# Reshaping a nanobody against sarcosine oxidase subunit gamma

The nanobody covers a patch of Cocleimonas sarcosine oxidase subunit gamma where a helix near the C terminus lies beside a loop and strand from near the N terminus. This surface mixes aromatic and aliphatic side chains with polar and charged ones. All structures and outcomes described here are computed, and none has been measured.

Target sequence: MSNFKLTAQTPLNGFDQNFGSASDGIKVSELLGHSLVSMAMPDDQKDALAKNIKAAYDVNLPEIGKFTASTVDNTRILRLQQEQCFVLFENKAANEANDTSSNAVPHIREKTKDAAYLSDQSDSWVMLKLSGKNVKTALERVCPIDLQPPAFNTFSVTRTAMEHLSVIIMQEGENEYLLFSPRSSAKSFMHMILTSIENVS

Starting nanobody sequence: QVQLVESGGGLVQAGGTLKLSCAASGSGFIIEDMAWYRQAPGKQRELVASINIFGDIEYADSVKGRFTISKDNAENTLYLRMNSLKPEDTAVYYCKAKVLRRGGWLDYWGQGTQVTVSS

Co-folded model of the target and the binder:
């Protein structure tokens, strides 16, 4: 039996390319092998949820506009509003152990217990990783929020609109961003990104 | 500017196989879409197959199952493998690239390569 990988058709078919004037500048890749879960946080269970998250991931719940990062499953907890977070995490290999799927909600429910309402959002979003010295310059052409420190830093996350597309943007490092947009407009989103990259190249 | 150079055309008997290549060169552009078109004498130029930057492929009904389009992104080279060739496939085959440059869309065409299929 060949090395069969469990594959779902992704919105951008695993897009992974470098763009730039010299040989590097901006790398754009579709983020694969990750799950995204919406975690709604009831007011009367926030202390219990925070305790469960600390126990599972060794991190606190983030403040609005921030995310926290854990080495456990390479997890990020993103807080975009008072009562809701996204949990982004790296899937384990689909054929590891006897698990027939990387079902995201049961995985997160094991950690949150009854303290949150969960919804699998993995198939609702296209996810892009952008990196490189010119990446902020390219993003500034289409992003209406201020991406400069101290307004936006590593561990910042926000929801915005870029040329009428809904986008969640988060900063993983000085020259590294993750962007999420609705799956239904994935190719329009990618074309917008490519146009901005071409304009700064 | 983008320059497109086709190769691989020639004379082949019906049922035969040919592989066309199109090398794209130049700087300062992002290739959105590449395609093969063909034009037989006295007919309009028609799409044969296309592949976009995301890897989505389209074939004309007349070649589906016989022709295979592919692209080597590292070499920026477009291919068309033509199996089970028929006399009706006789045409000049053109490579086309749709590029994004400075916020605008530009189409570039190669010079064409002749494919002749004898009965």
């Amino acid at each position: 039996m060949s090395n069969f990988k469990l594959t779902a058709q992704t919105p951008l078919n695993g897009f992974d390319q470098n763009f730039g004037s010299a040989s590097d500048g901006i790398k754009v890749s579709e983020l694969l092998g990750h799950s995204l879960v919406s975690m709604a946080m009831p007011d009367d269970q926030k202390d219990a949820l925070a305790k469960n998250i600390k126990a599972a991931y060794d991190v606190n719940l983030p403040e609005i506009g921030k995310f926290t990062a854990s080495t456990v499953d390479n997890t990020r907890i993103l807080r975009l509003q008072q009562e809701q977070c996204f949990v982004l995490f790296e899937n384990k290999a689909a054929n590891e152990a006897n698990d027939t799927s990387s079902n995201a909600v049961p995985h997160i429910r094991e950690k949150t217990k009854d303290a949150a309402y969960l919804s699998d959002q993995s198939d609702s979003w296209v996810m892009l990783k952008l990196s490189g010295k010119n990446v902020k310059t390219a993003l500034e052409r289409v992003c209406p929020i201020d991406l400069q420190p101290p307004a936006f830093n590593t561990f910042s996350v926000t929801r915005t609109a870029m040329e009428h597309l809904s986008v969640i943007i988060m900063q993983e490092g000085e020259n590294e961003y993750l962007l999420f947009s609705p799956r239904s407009s994935a190719k329009s989103f990618m074309h917008m990104i490519l146009t901005s990259i071409e304009n700064v190249s | 500017q983008v320059q497109l150079v086709e190769s691989g055309g020639g004379l082949v008997q019906a049922g035969g196989t040919l592989k066309l290549s199109c090398a794209a060169s130049g700087s300062g552009f992002i290739i959105e879409d590449m395609a093969w078109y063909r034009q037989a004498p006295g007919k309009q130029r028609e799409l044969v197959a296309s592949i976009n930057i995301f890897g989505d492929i389209e074939y004309a009904d007349s070649v589906k199952g016989r022709f295979t389009i592919s692209k080597d992104n590292a070499e920026n080279t477009l291919y068309l493998r033509m199996n089970s060739l028929k006399p009706e496939d006789t045409a000049v085959y053109y490579c086309k690239a749709k590029v994004l440059r400075r916020g605008g869309w530009l189409d570039y065409w190669g010079q064409g390569t002749q494919v002749t299929v004898s009965s």

Residues are numbered sequentially along each chain, not by an antibody scheme. The nanobody starts with all its binding loops engaged, through Ile30 and Glu32 in CDR1, Ile53, Phe54 and Asp56 in CDR2, and Arg102 and Gly103 in CDR3. Every swap is made in the nanobody and judged against the current lead, the best design so far.

## Leu100 to Ile

Swapping Leu100 to Ile in CDR3 is predicted to be harmless but no help, so the starting design stays. Leucine only grazes the target helix, whereas isoleucine rests against its His191, Leu194 and Thr195. Nanobody Phe54 loses contact with His191, which may offset the gain.

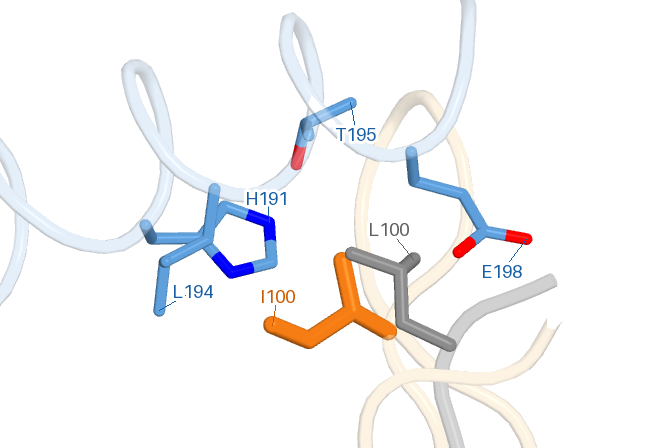
Leu100 (gray) to Ile (orange), with target His191, Leu194, Thr195 and Glu198 in blue. Throughout, dashed lines are the polar contacts of just the one model drawn; the text counts only contacts that most of the models share.

## Arg101 to Thr

The predicted effect of Arg101 to Thr in CDR3 is negative. Arginine merely brushes target Glu198, and the variant cannot be placed reliably, so the contacts do not explain the loss.

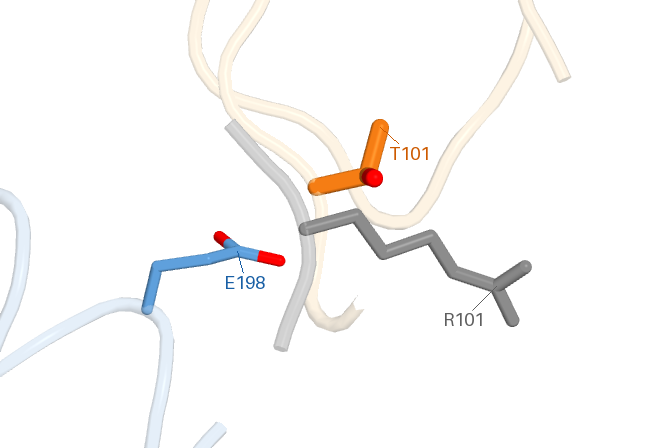
Arg101 to Thr beside target Glu198.

## Asp56 to Gly

Asp56 to Gly in CDR2 is predicted to destabilize the complex. Aspartate forms a hydrogen bond with target Asn13 and a salt bridge with target Lys187. The variant's position is uncertain, but glycine has no side chain to supply either and may also loosen the loop.

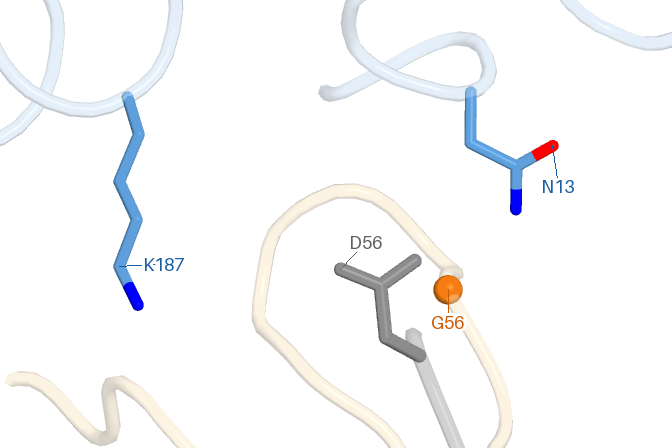
Asp56 to Gly with target Asn13 and Lys187.

## Phe54 to Asp

Changing Phe54 to Asp in CDR2 is computed to be unfavorable. The ring nestles among target Leu12, Phe15, Lys187, Met190 and His191, while the backbone hydrogen-bonds to Asn13. No dependable arrangement emerges for aspartate, whose small, charged side chain probably suits this largely nonpolar site poorly.

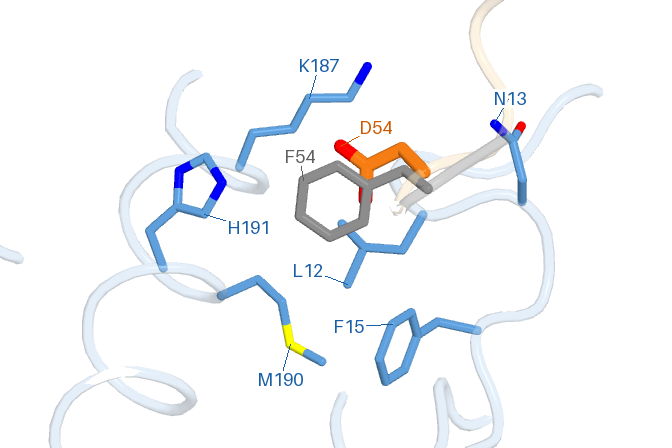
Phe54 to Asp, laid onto the earlier design's pose, near target Leu12, Phe15, Lys187 and Met190.

## Asp56 to Arg

Asp56 to Arg is predicted to impair binding. The model settles on no clear binding mode, but replacing the partner of target Asn13 and Lys187 with a long, positive side chain plausibly turns attraction to the lysine into repulsion.

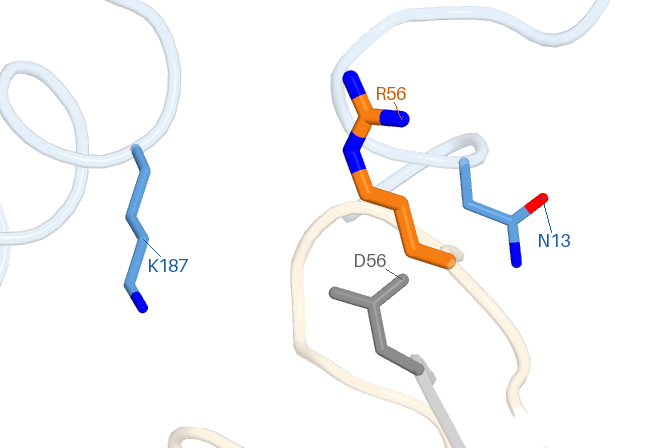
Asp56 to Arg with target Asn13 and Lys187.

## Glu32 to Leu

Glu32 to Leu in CDR1 is predicted to improve binding, and this variant becomes the current lead. Glutamate lies against target His191 and hydrogen-bonds to it, while leucine makes no persistent contact. Elsewhere, nanobody Ile53 gains packing against target Phe19, and nanobody Arg102 loses its backbone bond to target Glu198. These contacts do not clearly explain the gain. Perhaps stripping water from the glutamate costs more than its hydrogen bond repays.

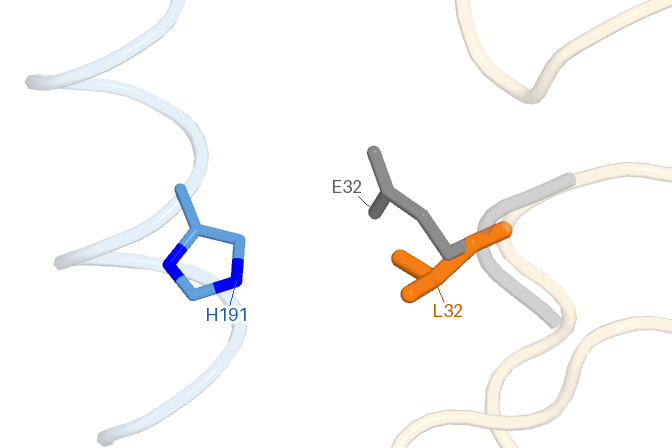
Glu32 to Leu beside target His191.

## Ile53 to Arg

For Ile53 to Arg in CDR2, the predicted effect is strongly negative. Isoleucine sits against the rings of target Phe15 and Phe19. The variant has no trustworthy placement, but a long, charged side chain is probably a poor substitute for that compact hydrophobic packing.

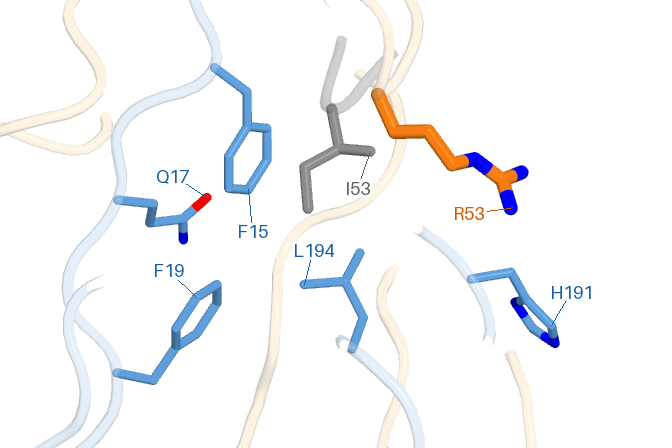
Ile53 to Arg near target Phe15, Gln17 and Phe19.

## Phe54 to Tyr and Trp105 to Asp

Together, Phe54 to Tyr and Trp105 to Asp are predicted to stabilize the complex greatly, and both join Leu32 in the current lead. Tyrosine keeps the ring's contacts with target Leu12, Phe15, Lys187 and Met190, and the backbone bond to Asn13. In CDR3, Trp105 has no lasting contact, whereas aspartate meets target His191 and hydrogen-bonds to it, a natural pairing of carboxylate and imidazole.

Nanobody Arg102 also regains its bond to target Glu198, while nanobody Asn73 loses contact with target Gln17. This variant alone cannot divide the credit between the swaps.

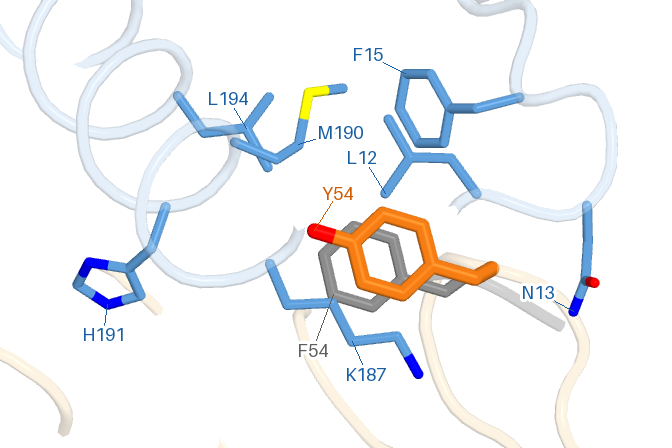
Phe54 to Tyr among target Leu12, Asn13, Phe15, Lys187 and Met190.

## Leu32 to Gln and Tyr54 to Gly

Combining Leu32 to Gln with Tyr54 to Gly is computed to be highly unfavorable. Leu32 only skims target His191 and Leu194, whereas Tyr54 packs against both the target's loop and its helix. Losing the ring is a likely cause, but with paired swaps and no reliable structure, glutamine may share the blame.

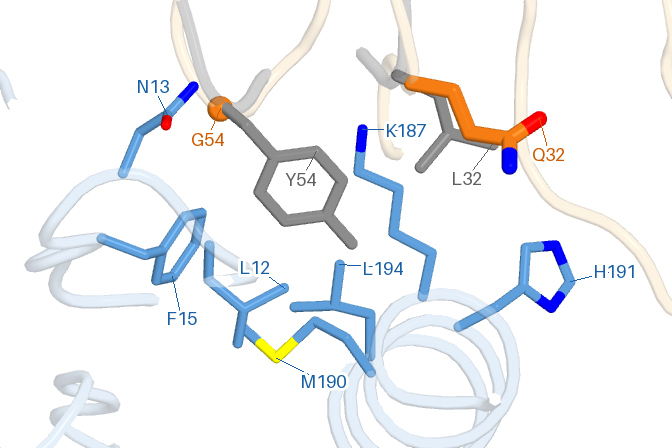
Tyr54 to Gly and Leu32 to Gln, laid onto the earlier design's pose, near target Phe15, Met190, His191 and Leu194.

## Tyr54 to Val and Leu100 to His

The variant carrying Tyr54 to Val and Leu100 to His is predicted to be very harmful to binding. How it would dock is unclear. Valine is hydrophobic but probably too short to replace the ring, and histidine brings polarity where Leu100 now leans on target Leu194 and Thr195. Either swap could be responsible.

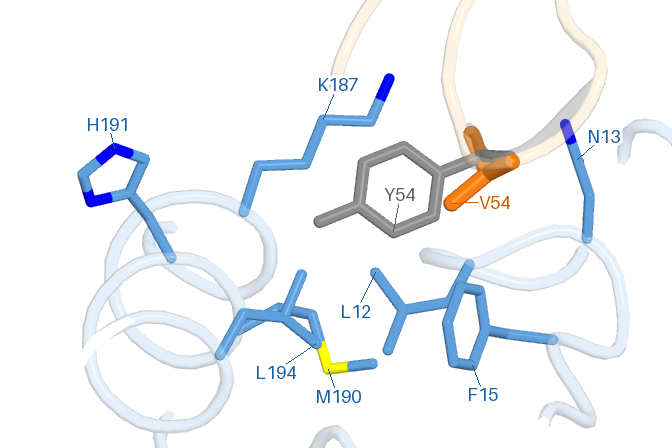
Tyr54 to Val, laid onto the earlier design's pose, near target Leu12, Phe15, Lys187 and Met190.

## Ile53 to Val

Ile53 to Val has a negative predicted effect. Both residues contact target Phe15, but valine is one carbon smaller and may fill the space less completely. Taken with the arginine variant, this suggests that both size and hydrophobicity matter here.

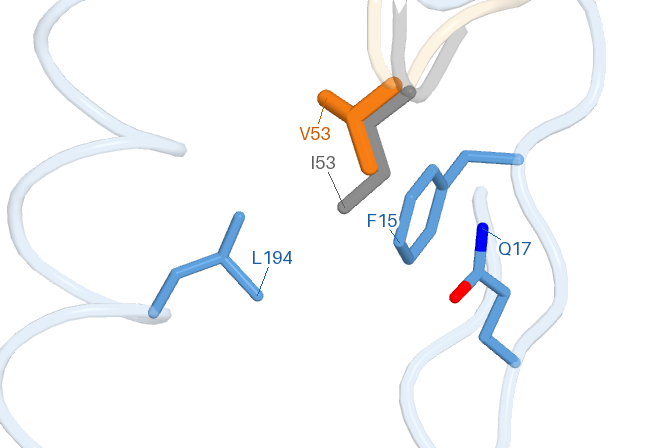
Ile53 to Val with target Phe15, Gln17 and Leu194.

## Leu100 to Ile, revisited

Leu100 to Ile is now predicted to be helpful and is carried into the current lead. Isoleucine keeps leucine's contacts with target Leu194 and Thr195 and adds Glu198, while nanobody Leu32 settles against target His191. The same swap is neutral in the starting design, so the value of branching closer to the backbone appears to depend on the surrounding residues.

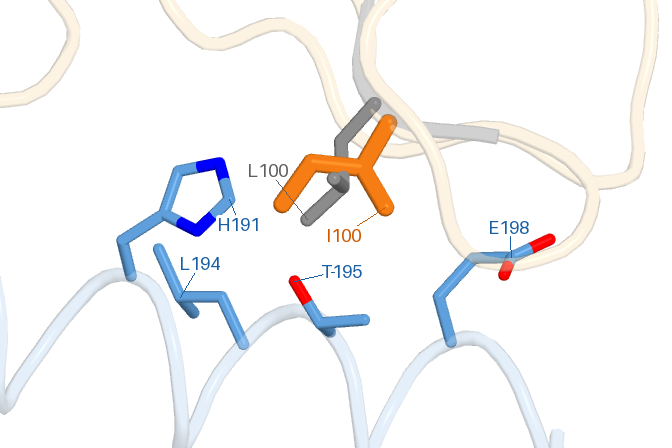
Leu100 to Ile with target His191, Leu194, Thr195 and Glu198.

## Arg102 to Ile

In CDR3, Arg102 to Ile is predicted to destabilize the complex. Isoleucine touches target Asn199, but the backbone bonds from nanobody positions 102 and 103 to target Glu198 disappear, as does the contact of nanobody Ile30 with target Leu194. A side-chain swap can thus disturb backbone bonds, presumably by reshaping the loop.

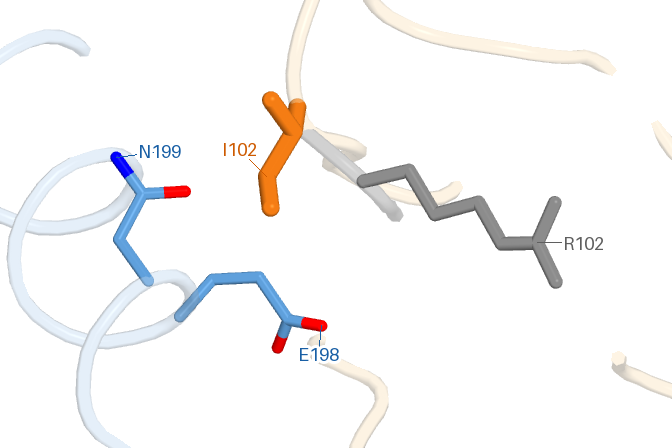
Arg102 to Ile beside target Glu198 and Asn199.

## Tyr54 to Phe

Returning Tyr54 to Phe is computed to be unfavorable. The local contacts persist, yet nanobody Ile30 parts from target Leu194, and nanobody Arg102 and Gly103 lose their bonds to target Glu198. This isolates a benefit of the tyrosine hydroxyl in the current lead. The hydroxyl has no modelled hydrogen bond to the target, so its effect may be indirect.

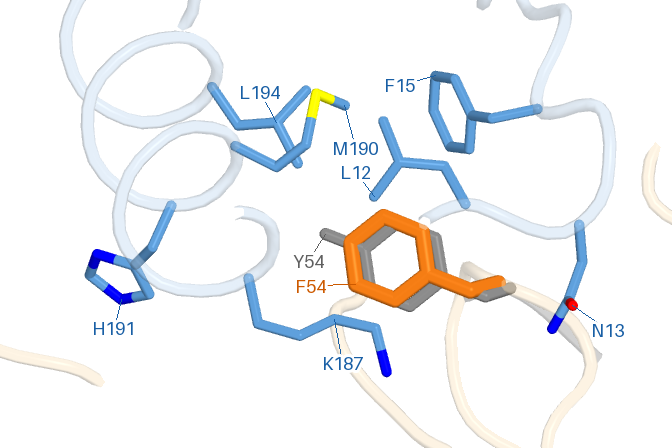
Tyr54 to Phe among target Leu12, Asn13, Phe15, Lys187 and Met190.

## Ile30 to Met

Swapping Ile30 to Met in CDR1 is predicted to impair binding. Methionine retains contact with target Phe19, Leu194 and Glu198 and also reaches Ile197. Nanobody Arg102 now touches target Asn199, but it and Gly103 lose their backbone bonds to Glu198. The extra packing apparently fails to repay that loss.

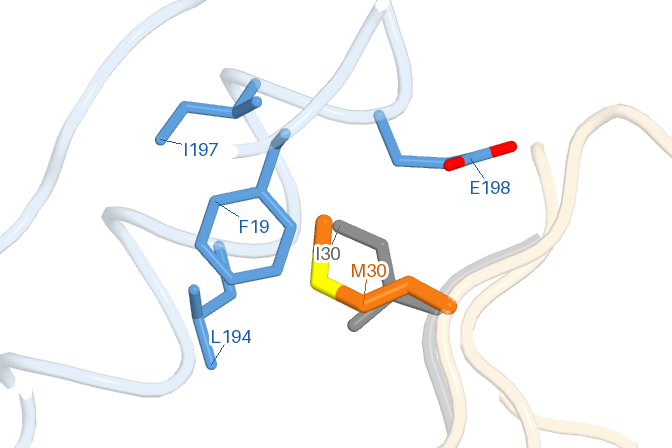
Ile30 to Met with target Phe19, Leu194, Ile197 and Glu198.

## Ile30 to Trp

Ile30 to Trp is predicted to destabilize the complex severely. Tryptophan keeps target Phe19 and Glu198 but trades Leu194 for Ser201, and nanobody Gly103 loses its bond to Glu198. The bulky ring probably cannot sit where isoleucine fits between strand and helix.

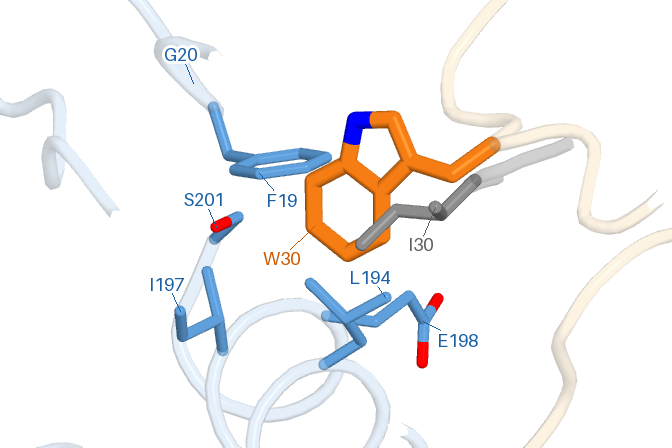
Ile30 to Trp near target Phe19, Leu194, Glu198 and Ser201.

## Asp56 to Gln

The predicted effect of Asp56 to Gln is about neutral, and the current lead keeps aspartate. A hydrogen bond to target Lys187 replaces both the salt bridge and the bond to target Asn13. Alongside the glycine and arginine variants of the starting design, this suggests that a suitable partner for the lysine matters more than a negative charge.

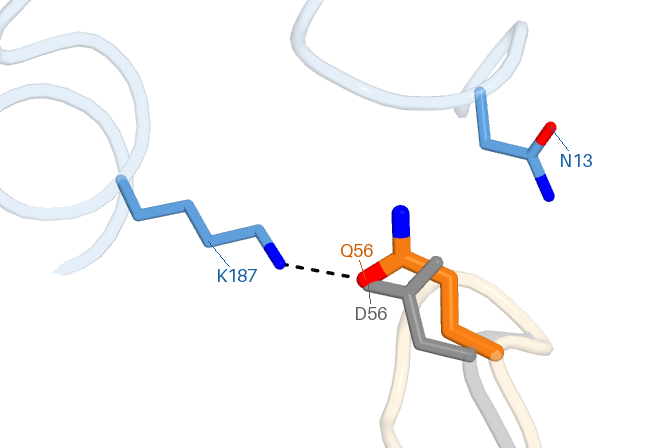
Asp56 to Gln with target Asn13 and Lys187.

## The resulting design

The best design combines Glu32 to Leu, Phe54 to Tyr, Leu100 to Ile and Trp105 to Asp. It is computed to be far more favorable than the start, although confidence in its modelled interface is moderate.

Final nanobody sequence: QVQLVESGGGLVQAGGTLKLSCAASGSGFIILDMAWYRQAPGKQRELVASINIYGDIEYADSVKGRFTISKDNAENTLYLRMNSLKPEDTAVYYCKAKVIRRGGDLDYWGQGTQVTVSS

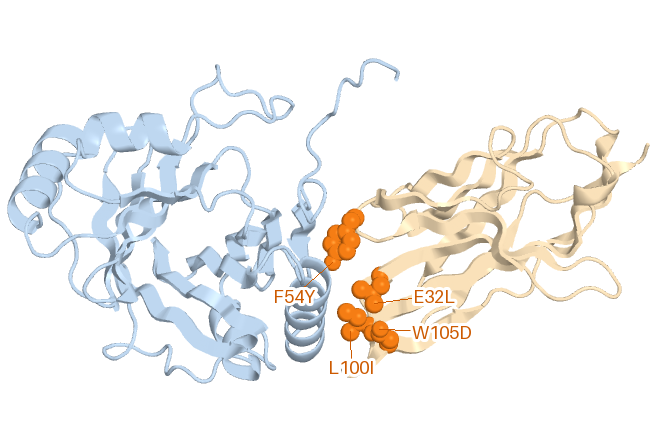
The whole final complex, with the target pale blue, the nanobody pale orange and the side chains that differ from the start as orange spheres.

## What this target wants from a binder

The predictions favor closely fitted hydrophobic side chains. Binder position 54 prefers an aromatic ring, with tyrosine the best tried, against target Leu12, Phe15, Lys187 and Met190. Isoleucine is favored at position 53 against target Phe15, at 30 between target Phe19 and Leu194, and, with the other retained swaps present, at 100 along the helix. At position 32, leucine is preferred to glutamate.

Around this packing, the predictions favor a hydrogen-bond acceptor at binder position 56 for target Lys187, and a CDR3 that keeps its arginines and offers the backbone of positions 102 and 103 to target Glu198. Binder Asp105 pairs with target His191, though its separate contribution is untested. They disfavor longer or bulkier residues at 30, a smaller or positive residue at 53, loss of the ring at 54, glycine or arginine at 56, and swaps that gain packing at the expense of the backbone bond from binder Gly103 to target Glu198.